# Nanobody variants against a bacterial SCP2 domain-containing protein

Target, a bacterial SCP2 domain-containing protein: MAFKFLTDEWAAAVTEALKASEGFTSSANMSLQFVVTDAPEGEAKFYMDATGDTPVQAIGEMEDPDVTITSNYETASKIFKGDLNTQMAFMTGKIKVAGNMAKLMTQQVALGHYATATAGVDVEY

Starting nanobody binder, numbered sequentially along the chain: QLQLVESGGGLVQAGGSMRLSCAASRNIEYMLMGWHRQAPGKQRELVAKIFGDKTLYADSVKGRFTISRDNTKNTVYLQMNSLKVEDTAVYYCAAYDPEEDKHYWGQGTQVTVSS

Modelled complex:
Amino acid sequence: MAFKFLTDEWAAAVTEALKASEGFTSSANMSLQFVVTDAPEGEAKFYMDATGDTPVQAIGEMEDPDVTITSNYETASKIFKGDLNTQMAFMTGKIKVAGNMAKLMTQQVALGHYATATAGVDVEY
Amino acid sequence: QLQLVESGGGLVQAGGSMRLSCAASRNIEYMLMGWHRQAPGKQRELVAKIFGDKTLYADSVKGRFTISRDNTKNTVYLQMNSLKVEDTAVYYCAAYDPEEDKHYWGQGTQVTVSS
Repeated sequence: MAFKFLTDEWAAAVTEALKASEGFTSSANMSLQFVVTDAPEGEAKFYMDATGDTPVQAIGEMEDPDVTITSNYETASKIFKGDLNTQMAFMTGKIKVAGNMAKLMTQQVALGHYATATAGVDVEY
Repeated sequence: QLQLVESGGGLVQAGGSMRLSCAASRNIEYMLMGWHRQAPGKQRELVAKIFGDKTLYADSVKGRFTISRDNTKNTVYLQMNSLKVEDTAVYYCAAYDPEEDKHYWGQGTQVTVSS
């Protein structure tokens, strides 16, 4: 059974995958706000907060994220499947990245583990 | 403000090599850096981009040109090998600062490849 992308159940599954990733938990100290502009039911928002003791991914909007990442649904789907590298998406204009870029650059190892963990969740896109 | 100053251009024989440098006036580590070029009578075109450890090249230069960076010197390089007459152009350093959502350009350096 696959989790439906951009749902509370999906976000909870990602949270458990992040908690189980030693590479992620040992390296992460950032918060990311995602905005998906054209998801099937309209604009969708979720965030990942790894600035506290344990990471959390949740549907909705958080206060004062370190970085906001905006994309369309096709791009978001490819990124979370592991089919599109986030840096390449940025370099080719498929995502917009705004916020504390200096902090983001210190978190590239954690972002790699985030991508691995999220791609390992069985998701229906 | 960000200033970008290109150097290293000049005259080179076809088949030869040349290295361009782009010195930035402040930290460029988090920026999308790149090289563009403009040949006489043509529009400016992308040559190469670098962000973090990822690079992207125009098809016309793949395998011949290498973009790299030294963040301790705030400098980006373009190593150009196996140069062709068609590579003759003014080469511009470019930066995109996502914190400002702003693009910066250098003044350009001329590369002339003679047959």

All structures and outcomes are computed rather than measured, with each variant ranked by how a structure prediction model rates its interface.

## 1. K54M/P98E

K54M/P98E ranks about level with the starting design, which remains the parent. In the binder's CDR2, Lys54 packs against target Gln87, and Met54 extends that contact to Met88 and Met91. In CDR3, Glu98 keeps the proline's contacts with target Phe90 and Met101, adding Val97 and a backbone hydrogen bond to Gly99. However, binder Leu56 leaves target Met88 and binder Glu99 leaves target Met101, so gains and losses may cancel.

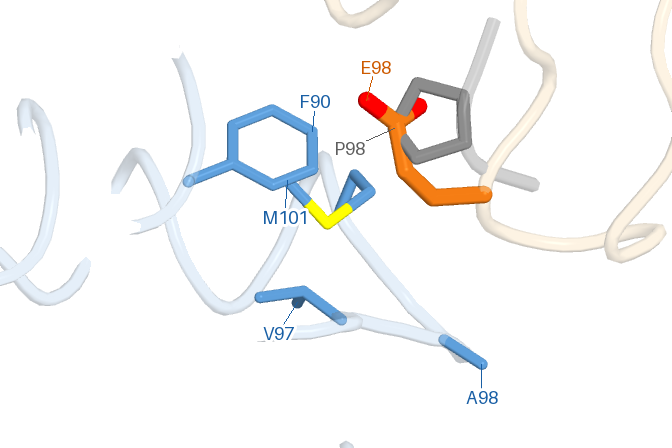
P98E beside target Phe90, Val97, Ala98 and Met101, with the old side chain gray, the new one orange and target residues blue. These views use one predicted model apiece and draw its polar contacts as dashes; the discussion ignores those that don't recur across predictions.

## 2. D53Q/E99M

This candidate, D53Q/E99M, scores below the parent. Binder Glu99 hydrogen-bonds to the target backbone at Met101 and Ala102, whereas methionine loses those bonds and rests against target Asn100. In CDR2, Asp53 only grazes target Gln87, and Gln53 has no lasting contact. Binder Pro98 gains a backbone bond to target Gly99 but leaves Phe90. The lost hydrogen bonds may contribute, though the two substitutions cannot be separated here.

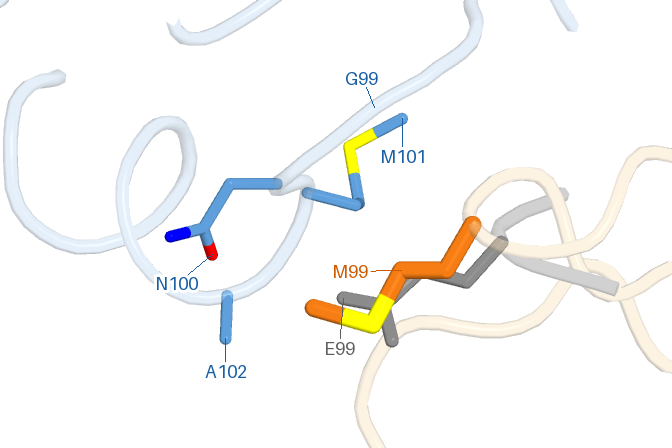
E99M with target Gly99, Asn100, Met101 and Ala102.

## 3. D53N/P98I

With D53N/P98I, the binder ranks worse than the parent. Its Asn53 brushes target Gln87 as the aspartate does, and its Ile98 meets the same target residues as the proline, Phe90 and Met101. Elsewhere, binder Tyr30 shifts from target Met101 to Ala102. These small changes do not clearly explain the drop.

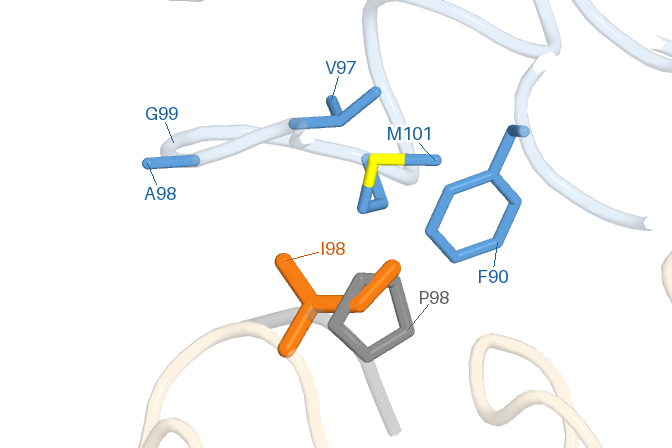
P98I among target Phe90, Val97, Ala98, Gly99 and Met101.

## 4. D101P

The single substitution D101P scores far below the parent. Asp101 in the binder's CDR3 forms a salt bridge with target Lys96. Proline removes the charge and restricts the backbone, and the model cannot place the candidate reliably. CDR3 may tolerate that change poorly in this particular sequence, but the result does not show that the salt bridge itself is required.

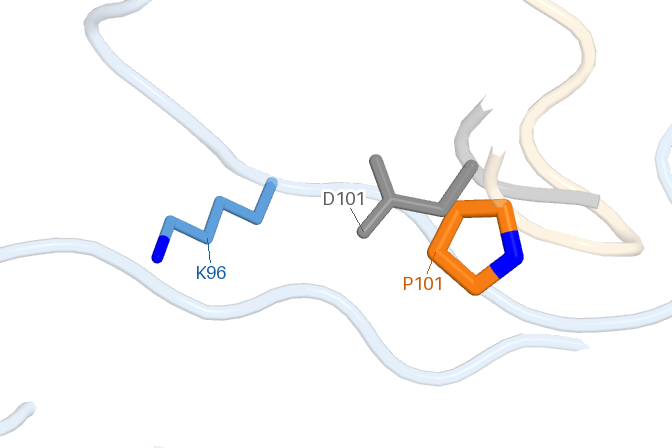
D101P near target Lys96.

## 5. I50W/P98M

I50W/P98M ranks far worse than the parent. In the parent, Ile50 of CDR2 barely reaches target Met91, while Pro98 lies against target Phe90 and Met101. The candidate has no dependable pose from which to read new contacts. A bulky tryptophan could disturb CDR2, or methionine could loosen CDR3, but neither is tested alone.

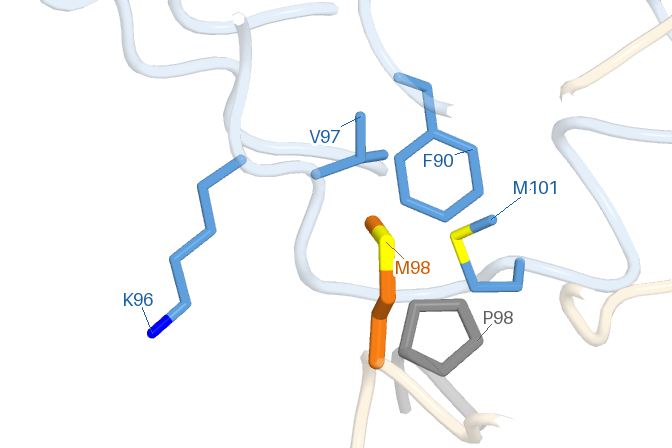
P98M, with the variant laid onto the parent's pose, beside target Phe90, Lys96, Val97 and Met101.

## 6. G52R/E99D

Combining substitutions as G52R/E99D puts the candidate far below the parent. Binder Gly52 sits just within reach of target Met105, where a long, charged arginine may not fit. Asp99 keeps the charge of binder Glu99 but is one carbon shorter, which could alter its reach to the backbone of target Met101 and Ala102. The predicted placement is too uncertain to confirm either idea.

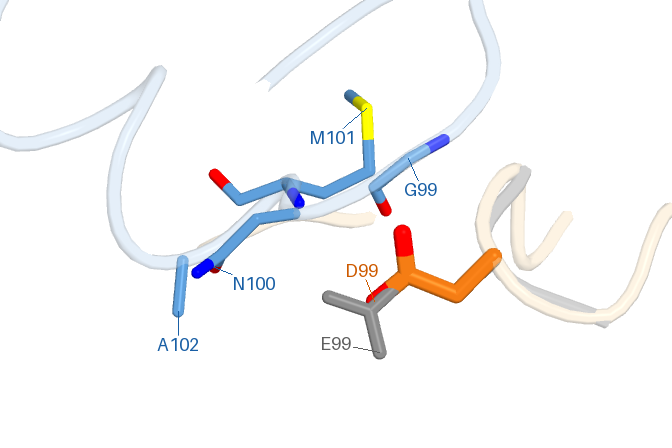
E99D, with the variant superimposed on the parent's pose, near target Gly99, Asn100, Met101 and Ala102.

## 7. K54I

K54I leaves the ranking essentially unchanged, and the parent stays. Binder Lys54 packs against target Gln87, while the shorter, branched isoleucine only skims Gln87, Met88 and Met91. Binder Tyr30 picks up target Ala102, but binder Phe51 and Leu56 lose target Gln87 and Met88, respectively. Greater hydrophobicity at position 54 appears insufficient by itself.

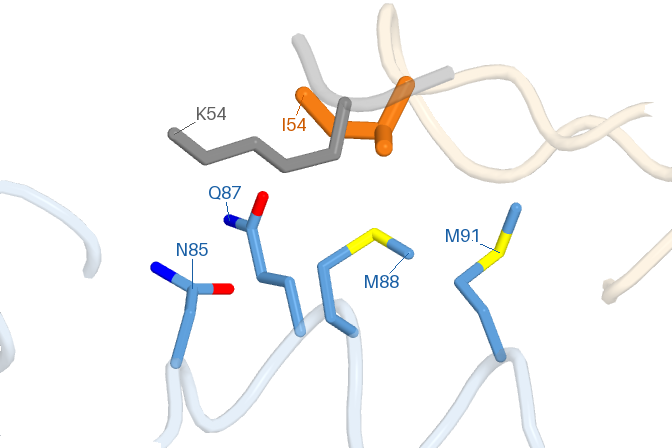
K54I with target Asn85, Gln87, Met88 and Met91.

## 8. K54N/H103D

K54N/H103D scores above the parent and takes its place. Where Lys54 simply packs against target Gln87, the amide of binder Asn54 hydrogen-bonds to it, and the residue also contacts target Met88 and Met91. Position 103 in CDR3 makes no steady contact as either histidine or aspartate. The fit of Asn54 is a plausible reason for the gain, but Asp103 could act indirectly through charge or loop shape.

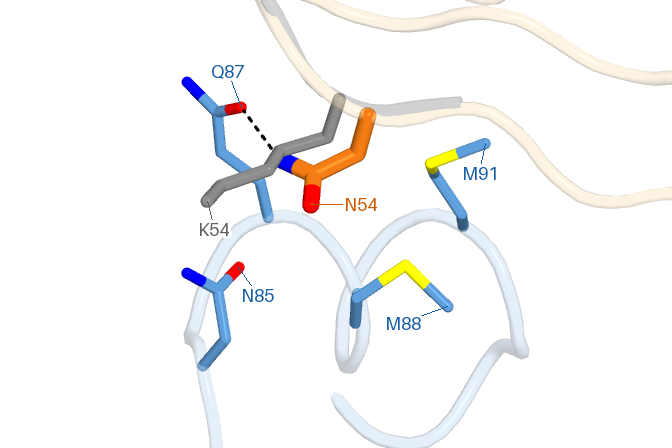
K54N beside target Asn85, Gln87, Met88 and Met91.

## 9. Y30F/L32Y

Against the new parent, Y30F/L32Y ranks far worse. Both positions lie in the binder's CDR1, where Tyr30 contacts target Met101 and Leu32 fits against target Phe90 and Met91. The candidate removes a hydroxyl at 30, adds a large ring at 32 and yields no trustworthy pose. Crowding at 32 is a reasonable suspicion, although this pair does not isolate it.

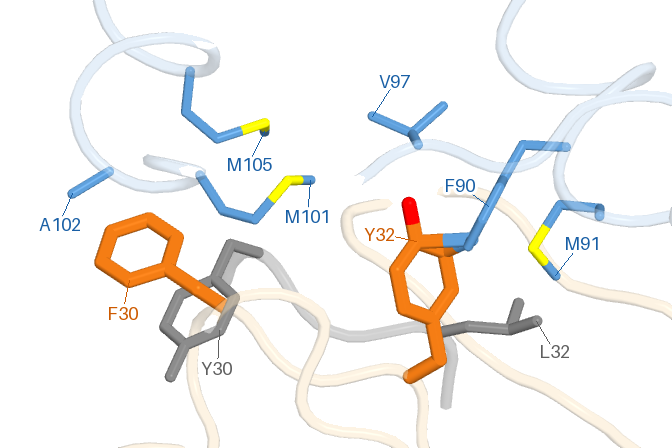
Y30F/L32Y with target Phe90, Met91, Val97, Met101, Ala102 and Met105.

## 10. L32F

On its own, L32F falls far below the parent. Binder Leu32 nestles against target Phe90 and Met91, and with phenylalanine there the model finds no convincing arrangement of the complex. Both side chains are hydrophobic, so size and shape are the likelier problem. The previous candidate, with tyrosine here, also fits a site too tight for an aromatic ring.

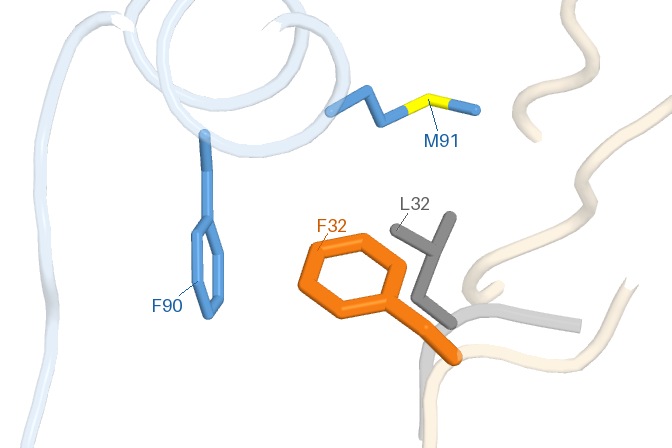
L32F next to target Phe90 and Met91.

## 11. Y30D

Y30D ranks worse than the parent. Binder Asp30 still touches target Met101, as the tyrosine does, and also reaches Ala102. Meanwhile, binder Glu99 loses its packing against target Met101 and its hydrogen bonds to the backbone of Met101 and Ala102. A carboxylate is probably a poor partner for this nonpolar patch, and it may also repel Glu99.

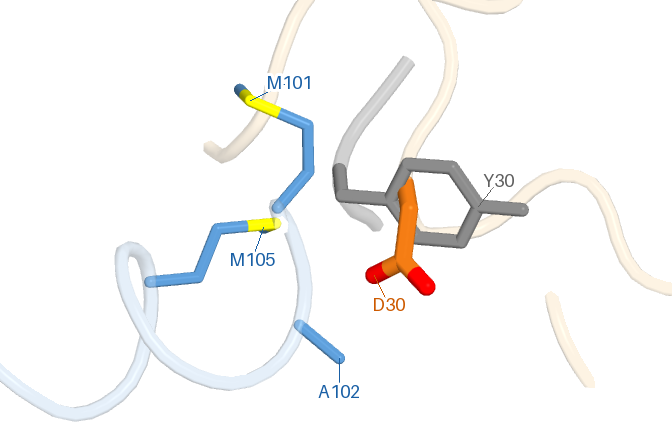
Y30D with target Met101, Ala102 and Met105.

## 12. Y30L/D53N

The Y30L/D53N candidate roughly ties with the parent and is not kept. Binder Leu30 preserves the contact with target Met101 and adds Ala102, suggesting that an aliphatic side chain can serve here. Binder Asn53 loses the backbone hydrogen bond that Asp53 makes to target Gln87 in this parent. Other shifts run both ways: binder Tyr96 gains a bond to the backbone of target Val97, while binder Pro98 leaves target Phe90.

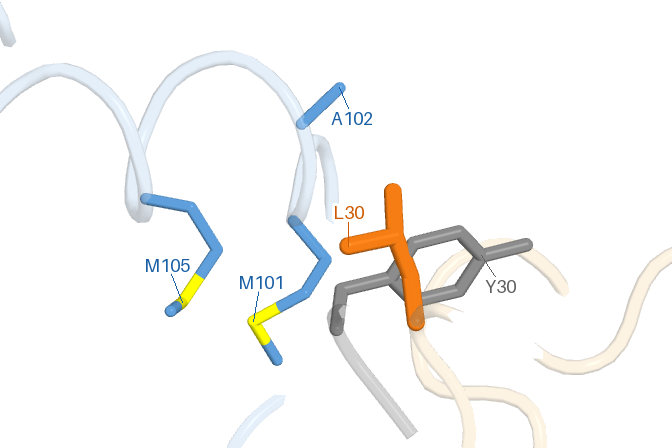
Y30L beside target Met101, Ala102 and Met105.

## 13. D101G

D101G ranks better and becomes the parent. The salt bridge to target Lys96 disappears, leaving binder Gly101 only marginally in contact. Binder Tyr30 now reaches target Ala102 and Met105, and binder Lys49 packs against target Met91, although some contacts with target Gln87, Met88 and Phe90 are lost. Removing the aspartate may let the binder settle differently. The salt bridge is dispensable here, so its loss alone is unlikely to explain candidate 4.

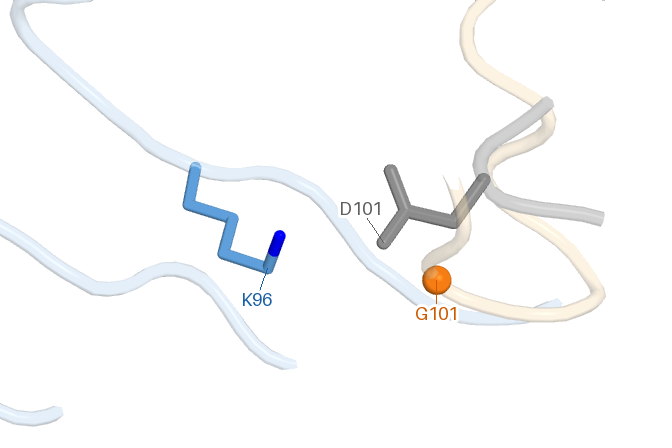
D101G near target Lys96.

## 14. Y96D

With Y96D, the candidate scores below the parent. Tyr96 in the binder's CDR3 lies against target Phe90 and Lys96 and hydrogen-bonds to the backbone of target Val97. Aspartate retains only a glancing contact with Phe90. Although its charge might seem suited to target Lys96, it apparently cannot replace the tyrosine's reach, ring surface and hydroxyl.

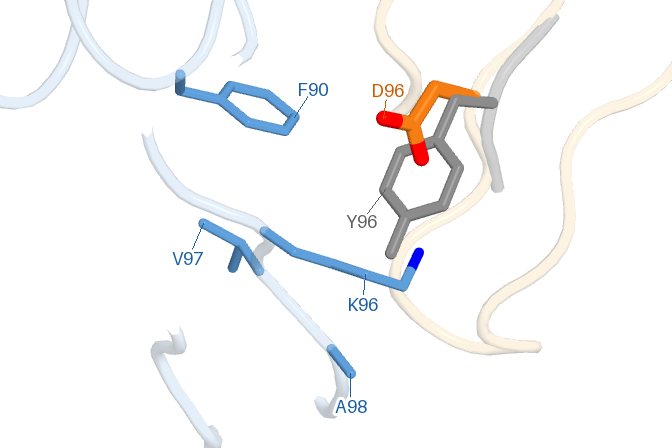
Y96D among target Phe90, Lys96, Val97 and Ala98.

## 15. N54L/G101P

N54L/G101P scores above the parent, and both substitutions are carried forward. Binder Leu54 packs against target Gln87, giving up the asparagine's hydrogen bond and its contact with target Met91, which binder Phe51 also leaves. Binder Pro101 meets target Ala98, whereas glycine only grazes Lys96. That packing or a stiffer CDR3 may help, but neither substitution is isolated. Proline at 101 ranks far worse in candidate 4, which has Lys54 and His103, so its effect seems to depend on those positions.

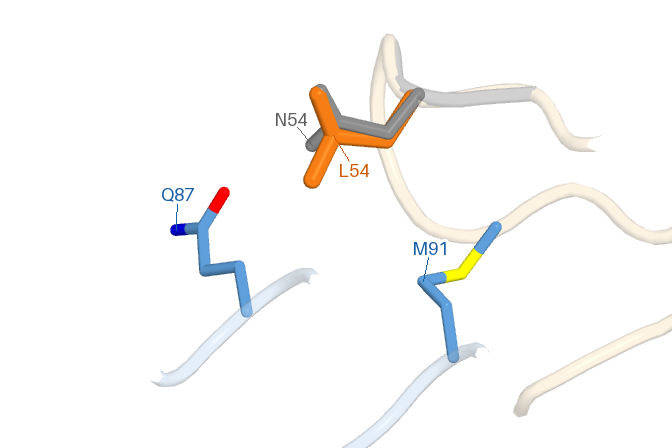
N54L with target Gln87 and Met91.

## 16. F51I/Y96W

F51I/Y96W ranks far worse than the updated parent. Binder Phe51 spans target Phe90, Met101 and Met105; isoleucine keeps Phe90 and gains Met91 but loses the other two. Binder Trp96 contacts only target Phe90, without the tyrosine's packing against Lys96 or its bond to the Val97 backbone. Either loss could account for much of the decline.

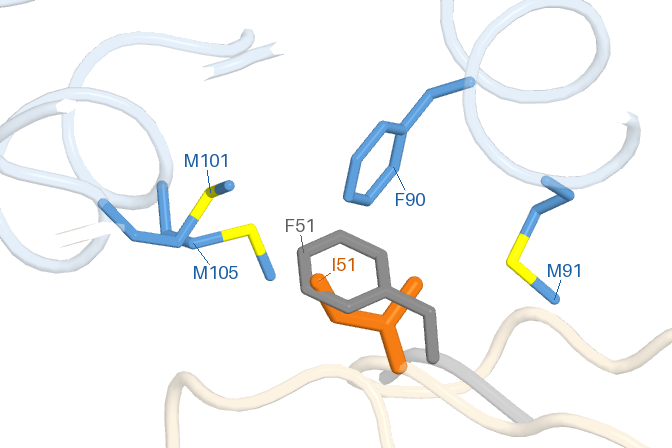
F51I beside target Phe90, Met91, Met101 and Met105.

## 17. P98Y

The substitution P98Y lands far below the parent. Binder Tyr98 keeps the proline's backbone bond to target Gly99 and contact with Met101, and adds Phe90 and Val97. However, binder Leu32 and Tyr96 both lose target Phe90, and Tyr96 also loses its bond to target Val97. The large ring seems to gain its contacts by displacing more valuable ones.

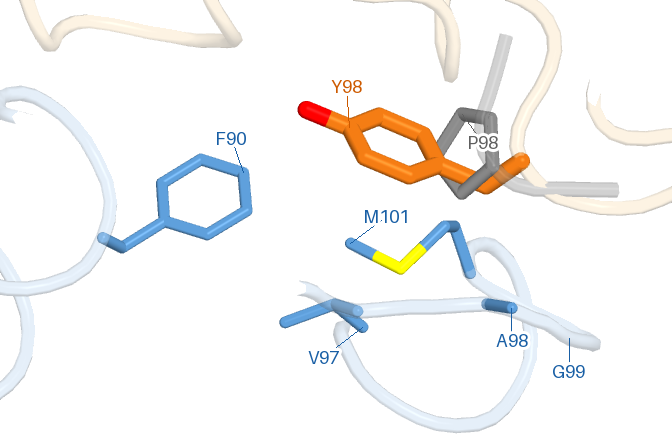
P98Y among target Phe90, Val97, Ala98, Gly99 and Met101.

## 18. E99M

E99M scores on a par with the parent, which is retained. In this parent, binder Glu99 simply rests against target Asn100, without the hydrogen bonds it makes in the starting design. Methionine makes the same contact, so the charge appears unnecessary here. The drop in candidate 2 may therefore reflect the glutamate's earlier role, or the accompanying D53Q.

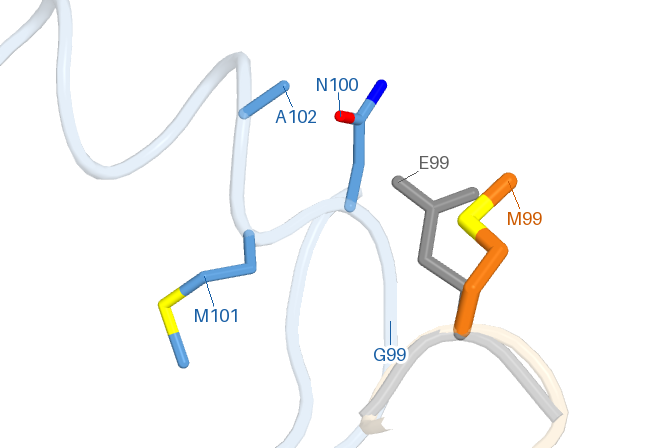
E99M beside target Gly99, Asn100, Met101 and Ala102.

## 19. Y30F

Y30F makes no appreciable difference to the ranking and is not adopted. Binder Phe30 covers target Met101, Ala102 and Met105 just as tyrosine does, suggesting that nonpolar packing matters more than the hydroxyl. It also points to L32Y as the likelier cause of the drop in candidate 9, though the parents differ.

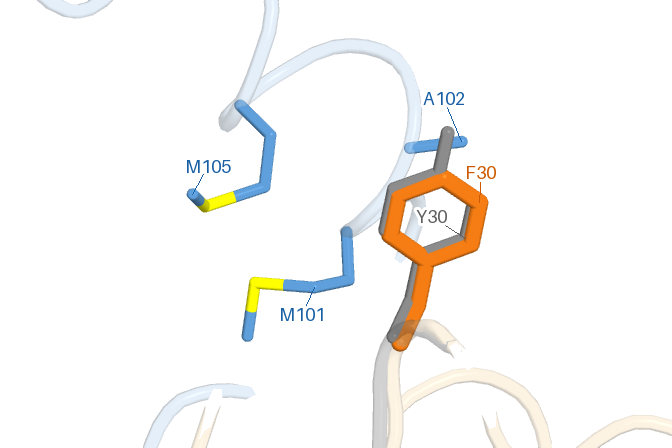
Y30F with target Met101, Ala102 and Met105.

## Final design

The best design is candidate 15, which carries K54L/D101P/H103D relative to the start. It ranks far better than the starting design, and its interface is predicted with confidence.

Final sequence: QLQLVESGGGLVQAGGSMRLSCAASRNIEYMLMGWHRQAPGKQRELVAKIFGDLTLYADSVKGRFTISRDNTKNTVYLQMNSLKVEDTAVYYCAAYDPEEPKDYWGQGTQVTVSS

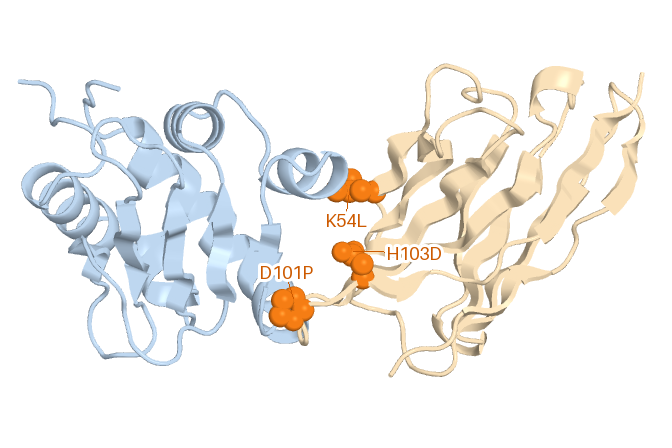
The whole final complex, with the target pale blue, the binder pale orange and the side chains that differ from the start as orange spheres.

## What this target wants from a binder

The predictions favor closely fitted nonpolar side chains over the target's helical residues Phe90, Met91, Met101 and Met105. Leucine suits binder position 32, and Phe51 spans much of this patch, with binder Leu56 against target Met91. Binder position 30 accepts tyrosine or phenylalanine, and probably leucine.

Hydrogen bonds to the target backbone complete the modelled interface: binder Lys49 to target Met91, binder Tyr96 to target Val97, and the backbone of binder Pro98 to target Gly99. No replacement tried for Tyr96 or Pro98 improves the ranking, and Lys49 and Leu56 are untested.

Other binder positions are more adaptable. Asparagine and leucine at 54 each appear in an improved pair, and 99 takes glutamate or methionine in the final design. Position 101 needs no salt bridge once Asp103 and a neutral residue at 54 are present, with glycine favored alongside Asn54 and proline alongside Leu54.

The predictions argue against aromatic rings at binder position 32, aspartate at 30 or 96, tyrosine at 98 and the F51I/Y96W pair. I50W/P98M and G52R/E99D also rank far worse, for less certain reasons. Added bulk is best avoided wherever it would push binder Leu32 and Tyr96 off target Phe90.